# Nanobody variants against a Methylobacterium DUF6894 domain-containing protein

Target, a DUF6894 domain-containing protein from Methylobacterium: MCHTPCYLTDTDDGRIFVPGNPVSGFDCPRKARAAADRALGSMTTEVLPGGERHVLRAIVRDEADQVIYEAAVTFAGEWKIPIAA

Starting nanobody, numbered sequentially along the chain: QVQLQESGGGLVQAGESLRLSCAASGGTLDNLVMGWFRQAPGKEREFVASINWSTGRSYAMDFVKGRFTISRDNSKNTLYLQMNSLKPEDTAVYYCAALDGSQGYSRRYEFAYWGQGTQVTVSS

Folding the sequences together gives this model.
């Protein structure tokens, strides 16, 4: 359970946006950042790219809804041969 | 556990509005992220909007932003989707869904609780 101050992490995999919930929040910005970075790591192994470029984001906010930390992982793939349908 | 029932769908003309409701029962909503999804015939299910139940913070996908608003009434345990300026491409079955927010670090836990859906048909 998050105590005041409470830092929440939103996640966005490009398809589904999940707003942070206090039950998963942290009372320390460094702990909240660490959790956000771990969530991004998990997303890179679980979310398939939606094309040649795909961005995964984790956004940490304080109780005033101010973004205090944001991290992203960008996948960029490129075919080096012609690909027919 | 949590049981979800949608209502408010129907047939409307383009440009009109509808409000969908999702009544929740069978448990506390405090830890949930709730959302609306839609599925048109022959297409994959598509995420529309989500809201954190306890804080009320919300998000809507760009293709409905400015037209659809997700909200909730804590006293009635009801989730809403206000749909304005409806277009024929909004025609779909709309589903209410819930995700346990305590699972927020792992994306293996998807929205686990689903309603039966309500049909929205928008004629030109």
């Amino acid at each position: 359970m998050c105590h005041t101050p409470c830092y929440l992490t939103d996640t966005d995999d490009g398809r589904i946006f999940v707003p942070g919930n206090p039950v998963s929040g942290f009372d320390c910005p460094r702990k909240a950042r660490a959790a956000a970075d771990r969530a991004l790591g998990s997303m890179t192994t679980e979310v398939l790219p939606g094309g040649e470029r795909h961005v995964l984001r984790a956004i940490v906010r304080d109780e005033a809804d101010q973004v205090i930390y944001e991290a992203a992982v960008t996948f960029a793939g490129e075919w080096k041969i012609p690909i027919a349908a | 556990q949590v049981q979800l029932q949608e209502s408010g769908g129907g047939l409307v003309q383009a440009g009109e509005s509808l409000r969908l409701s999702c009544a929740a029962s069978g448990g506390t909503l405090d830890n949930l992220v709730m959302g609306w999804f839609r599925q048109a015939p022959g297409k994959e299910r598509e995420f529309v909007a989500s809201i954190n139940w306890s804080t009320g913070r919300s998000y809507a996908m760009d293709f409905v932003k400015g037209r659809f608003t997700i909200s909730r009434d804590n006293s009635k345990n009801t989730l809403y989707l206000q749909m304005n300026s409806l277009k024929p491409e909004d025609t779909a079955v709309y589903y209410c869904a819930a995700l346990d927010g305590s699972q927020g670090y792992s994306r293996r836990y998807e929205f686990a609780y689903w309603g039966q859906g309500t049909q929205v048909t928008v004629s030109s």

All structures and binding outcomes here are computational predictions, and none has been measured.

## Position 57 and the flanking CDRs

Arg57Ile, in CDR2, is predicted to diminish binding relative to the starting design and is dropped. The arginine forms salt bridges with the target's Asp10 and Asp65, despite lying near the like-charged target Arg61. Isoleucine only rests against Arg61, suggesting that the two bridges are worth more than relief from that repulsion.

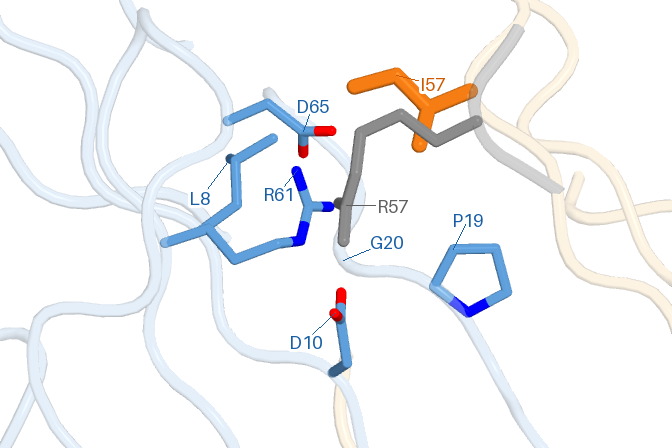
Arg57Ile near target Asp10, Arg61 and Asp65, with the old side chain gray, the new one orange and target residues blue. These views use one predicted model apiece and draw its polar contacts as dashes; only those that persist from model to model count as bonds in the text.

Tyr105Trp, in CDR3, leaves predicted binding about the same and is not kept. Tyrosine hydrogen-bonds to the backbone of target Ser24, whereas tryptophan lies against the target's helical Ala39 and Ser42. The binder's Arg108 also stops packing against target Glu46, so gains and losses may cancel.

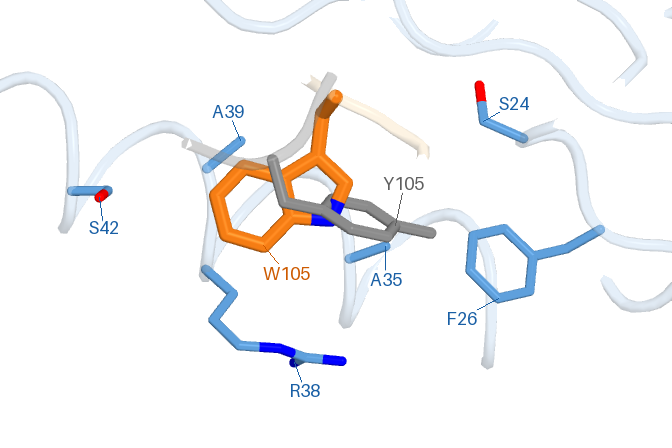
Tyr105Trp with target Ser24, Ala39 and Ser42.

With Leu32Phe in CDR1, the nanobody is more likely to bind, by the model, and this variant becomes the best design so far. Either side chain only grazes target Asn21, and the binder's Ser102 loses its contact with target Val23. The contacts do not explain the gain.

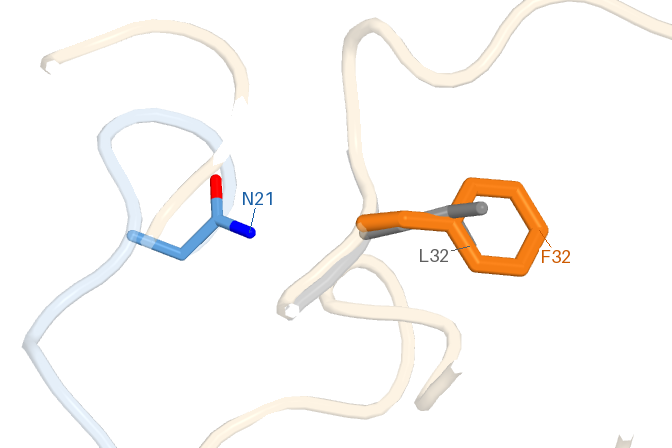
Leu32Phe beside target Asn21.

Tyr105Ile/Tyr109Phe, both in CDR3, is predicted to boost binding, and both mutations are carried forward. In the Phe32 design, Tyr105 hydrogen-bonds to the backbone of target Thr9 and Ser24 and touches both, along with Ala35 and Ala39. Isoleucine gives up the hydrogen bonds but retains Thr9 and the alanines, a surface that plausibly suits an aliphatic side chain. Binder position 109 has no consistent target contact either way, while Arg57 gains packing against target Asp65. Neither mutation can be credited alone.

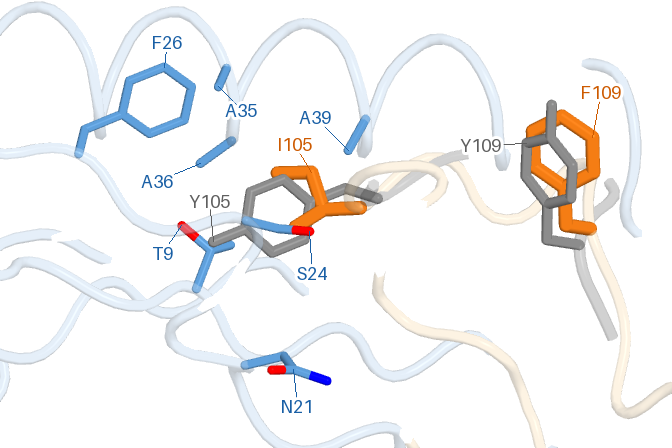
Tyr105Ile/Tyr109Phe with target Thr9, Ser24, Ala35 and Ala39.

## Along the target's Phe17–Ser24 loop

Ser50Arg, in CDR2, makes the nanobody far less likely to bind, by the model, and is discarded. Serine hydrogen-bonds to the backbone of target Phe17. With arginine, no reliable binding arrangement emerges, perhaps because a long, charged side chain cannot fit so close to the target's main chain.

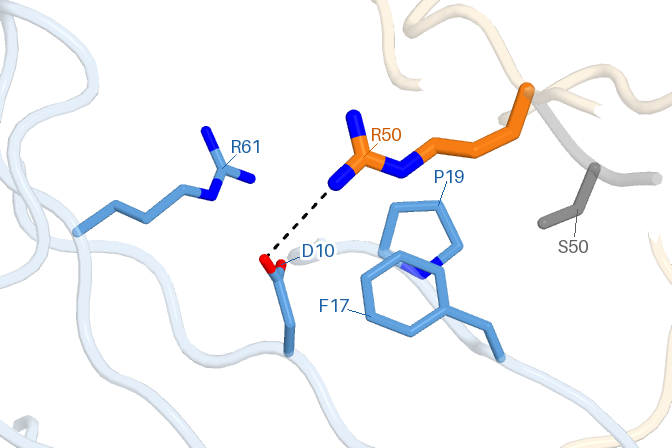
Ser50Arg near target Asp10, Phe17, Pro19 and Arg61.

Ile51Met, next along CDR2, has little effect on predicted binding, so isoleucine stays. Both residues merely brush target Pro19, consistent with a peripheral role. The binder's Arg57 loses its packing against target Asp65 without evident cost.

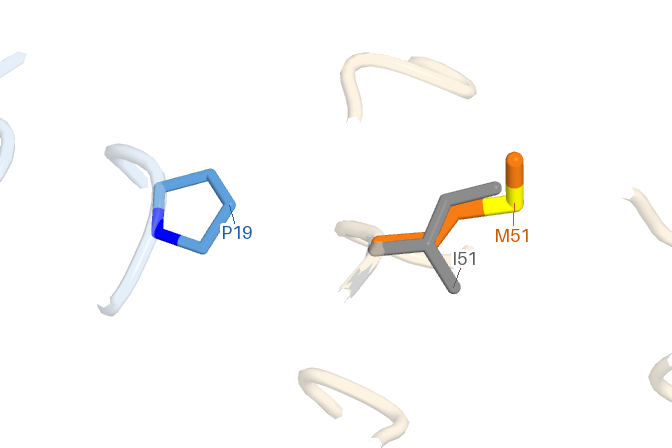
Ile51Met beside target Pro19.

By the model, Asn31Met in CDR1 is about as likely to bind as the best design so far, and it is set aside. Both residues touch target Val23 and hydrogen-bond through their backbone to target Asn21. A main-chain bond needs no particular side chain, which may explain the tolerance.

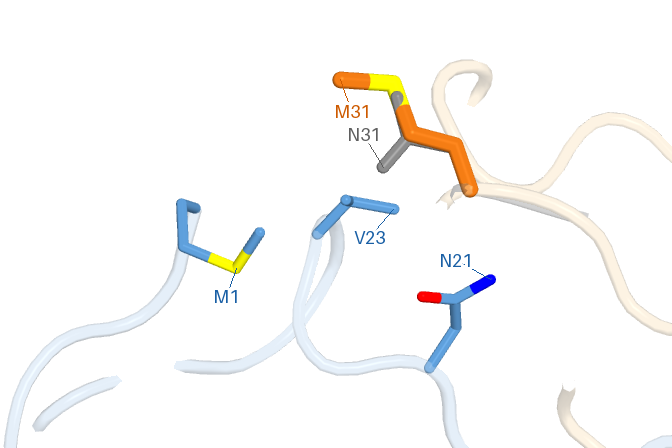
Asn31Met with target Asn21 and Val23.

Gly104Lys, in CDR3, is predicted to diminish binding and is not retained. Glycine lightly touches target Ser24, and lysine finds no stable partner. The binder also loses Gly101's backbone hydrogen bond to target Ser24, Ile105's contact with target Thr9 and Arg57's packing against target Asp65. Glycine may permit a loop shape that positions its neighbors.

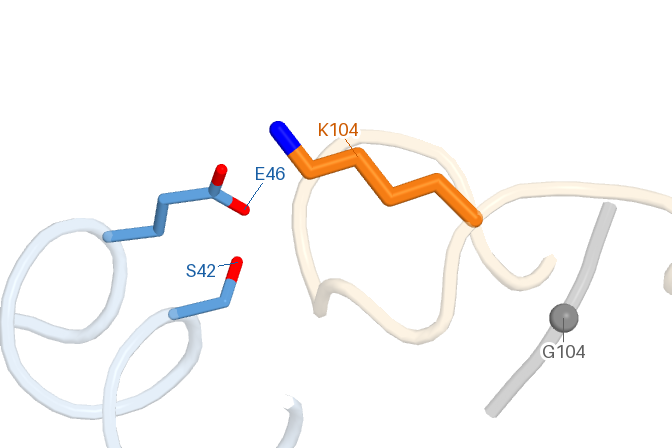
Gly104Lys with target Ser42 and Glu46, the old binder superimposed on the new pose.

Asn52Leu/Gly104Leu, spanning CDR2 and CDR3, is less likely to bind, by the model, and is dropped. Asn52 hydrogen-bonds to the backbone of target Gly20 and touches Asn21. Leucine contacts target Pro19, Asn21 and Pro22, but its side chain cannot make that bond. Leu104, like glycine, only skims target Ser24. Packing is also lost between binder Val33, Thr55 and Arg57 and target Val18, Pro22 and Asp65, respectively. Either mutation could be responsible.

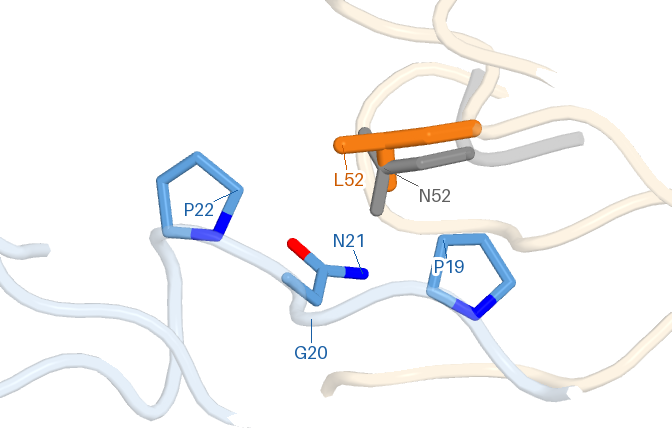
Asn52Leu with target Pro19, Gly20, Asn21 and Pro22.

## Charged and aromatic positions

Arg57Glu is predicted to diminish binding sharply, and arginine stays. Glutamate forms a salt bridge with target Arg61, but forfeits those to Asp10 and Asp65 and places a negative charge near Asp65. Together with Arg57Ile, this suggests that the patch favors a positive partner despite its own arginine.

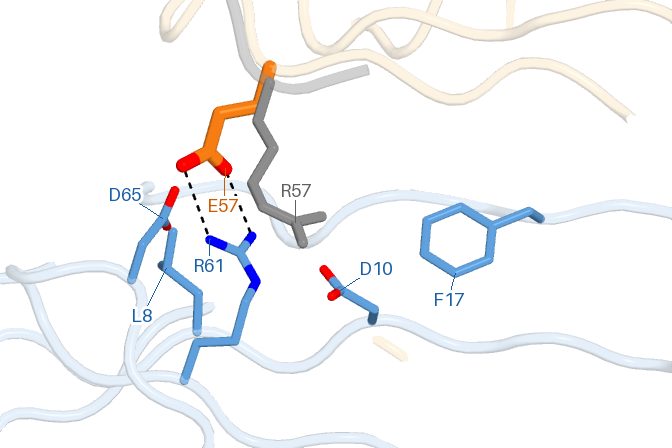
Arg57Glu among target Asp10, Arg61 and Asp65.

Predicted binding is essentially unchanged by Phe32Tyr, which is not adopted. Both rings make only marginal contact with target Asn21, and the added hydroxyl gains no target partner. Either aromatic residue appears acceptable at this CDR1 position.

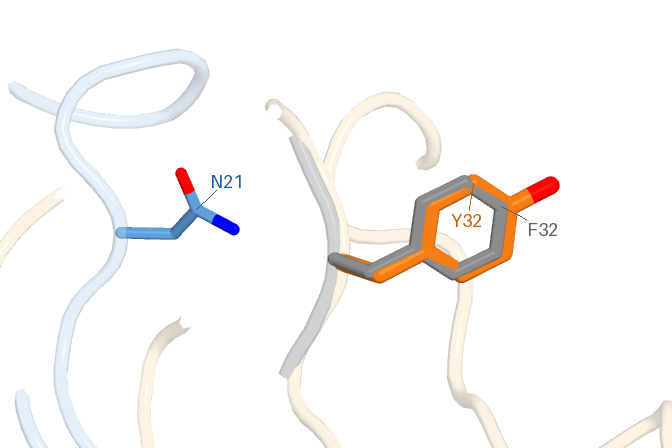
Phe32Tyr beside target Asn21.

The CDR2 pair Ser50Arg/Tyr59Ile is much less likely to bind, by the model, and is discarded. In the best design so far, Ser50 bonds to the backbone of target Phe17 and Tyr59 lies against the same residue. The variant cannot be placed with confidence. Ser50Arg does this by itself, so little can be learned about Tyr59Ile.

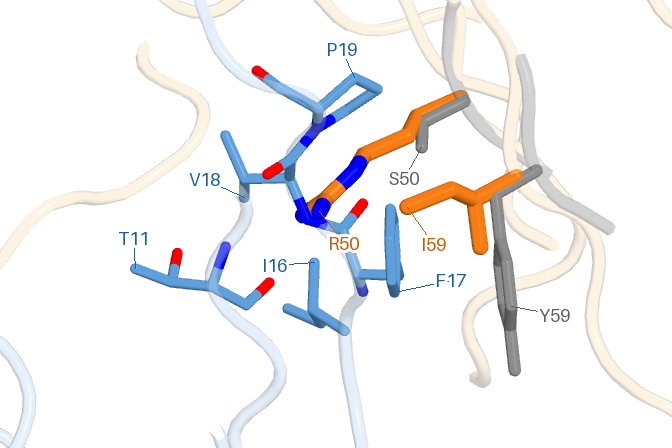
Ser50Arg/Tyr59Ile with target Ile16, Phe17, Val18 and Pro19, the variant overlaid on the earlier design's pose.

For Tyr59Ile/Arg108Lys, the model predicts greatly diminished binding, and neither mutation is kept. Ile59 still touches target Phe17, and Lys108 in CDR3 preserves both the packing and the backbone hydrogen bond with target Glu46. Only Arg57's packing against target Asp65 disappears, as it does harmlessly with Ile51Met. The contacts therefore do not account for the drop, which cannot be assigned to one mutation.

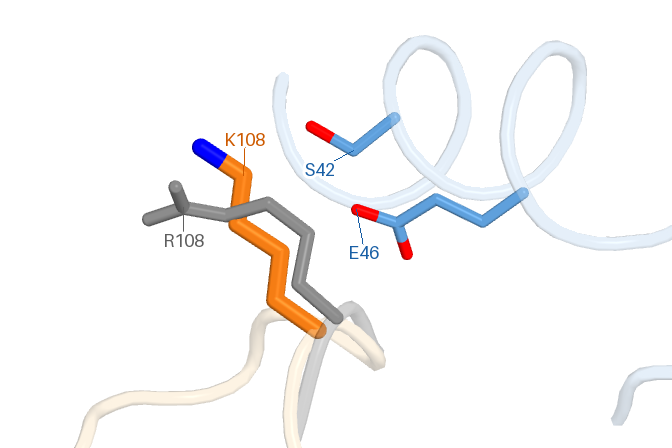
Arg108Lys near target Ser42 and Glu46.

Asn31Ile/Arg107Ser, in CDR1 and CDR3, leaves the nanobody far less likely to bind, by the model, and is dropped. Asn31 normally contacts target Asn21 and Val23. Arg107 forms a salt bridge with target Asp13, hydrogen-bonds to Thr11 and the Ile16 backbone, and lies against Asp13, Val18 and Met43. The variant has no dependable pose. Serine is too short to replace that network and position 31 tolerates methionine, so Arg107Ser is the likelier cause, although it is not tested alone.

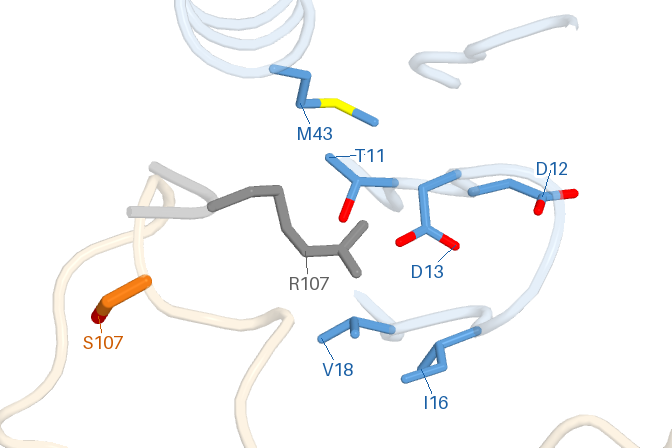
Arg107Ser with target Thr11, Asp13, Ile16, Val18 and Met43.

## CDR2 beside the target's Pro19 and Gly20

Asn52Ser is predicted to boost binding and joins the best design so far. Serine preserves asparagine's hydrogen bond to the backbone of target Gly20, while its packing shifts from target Asn21 to Pro19. A shorter polar side chain may fit this loop more snugly, a reading consistent with the poorer prediction for the variant containing Leu52.

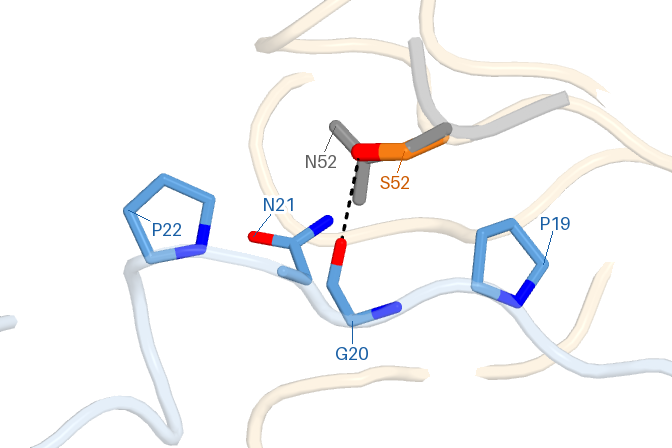
Asn52Ser with target Pro19, Gly20 and Asn21.

Ser50Arg/Phe111Pro is predicted to diminish binding severely and is not carried forward. The nanobody adopts a different pose, in which Arg50 touches target Pro22 and forms a salt bridge with Asp65, replacing serine's bond to the Phe17 backbone. In CDR3, Phe111 rests against target Ile16, but proline makes no lasting contact. The new bridge evidently does not compensate, and because Ser50Arg is damaging alone, proline's share is unknown.

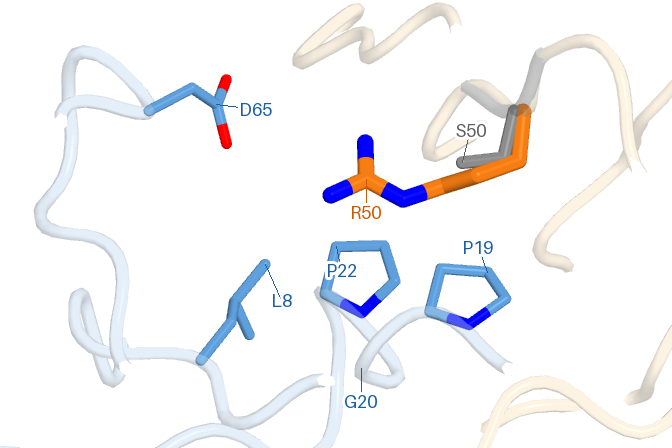
Ser50Arg with target Pro19, Pro22 and Asp65, the old binder superimposed on the new pose.

## The resulting complex

The best design overall carries Leu32Phe/Asn52Ser/Tyr105Ile/Tyr109Phe. By the model, it is far more likely to bind than the starting nanobody, and its interface is predicted with confidence.

Final sequence: QVQLQESGGGLVQAGESLRLSCAASGGTLDNFVMGWFRQAPGKEREFVASISWSTGRSYAMDFVKGRFTISRDNSKNTLYLQMNSLKPEDTAVYYCAALDGSQGISRRFEFAYWGQGTQVTVSS

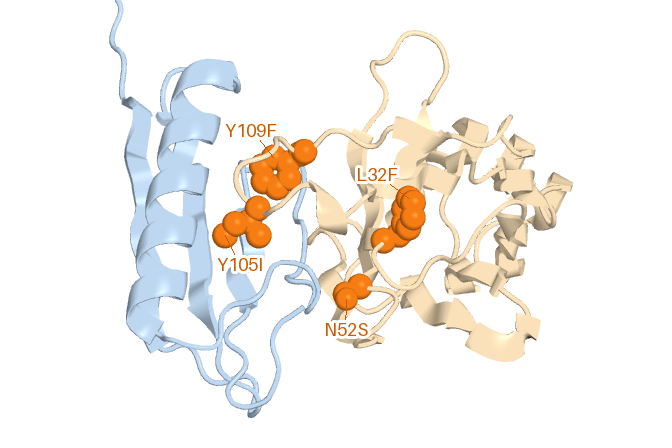
The whole final complex, with the target pale blue, the binder pale orange and side chains that differ from the start shown as orange spheres.

## What the target wants from a binder

The predictions favor a binder that follows the target's Arg15–Ser24 loop with hydrophobic packing and hydrogen bonds involving the main chain. Binder Phe37, Phe47 and Phe111 cover target Ile16, Phe47 and Tyr59 meet Phe17, and Val33 and Leu99 meet Val18, although none is varied alone. Small polar residues are favored at binder positions 50 and 52, where serines bond to the backbone of target Phe17 and Gly20. Glycine is preferred at 104, which in the final model joins Gly101 in bonding to target Ser24.

Around this loop, the predictions favor arginine at binder position 57, facing target Asp10 and Asp65, and an aromatic residue at 32. Isoleucine at 105 suits target Thr9, Ala35 and Ala39, with the caveat that it arrives together with Phe109. Tyr59, Arg107 and Arg108 are prudent to retain, though the evidence comes from double mutations and Arg107 is not among the final model's contacts. Binder positions 31 and 51 tolerate methionine without predicted gain.

The predictions argue most strongly against arginine at binder position 50 and a negative charge at 57. They also disfavor a hydrophobic replacement at 57, a long side chain at 104 and, less certainly, giving up the hydrogen bond at 52.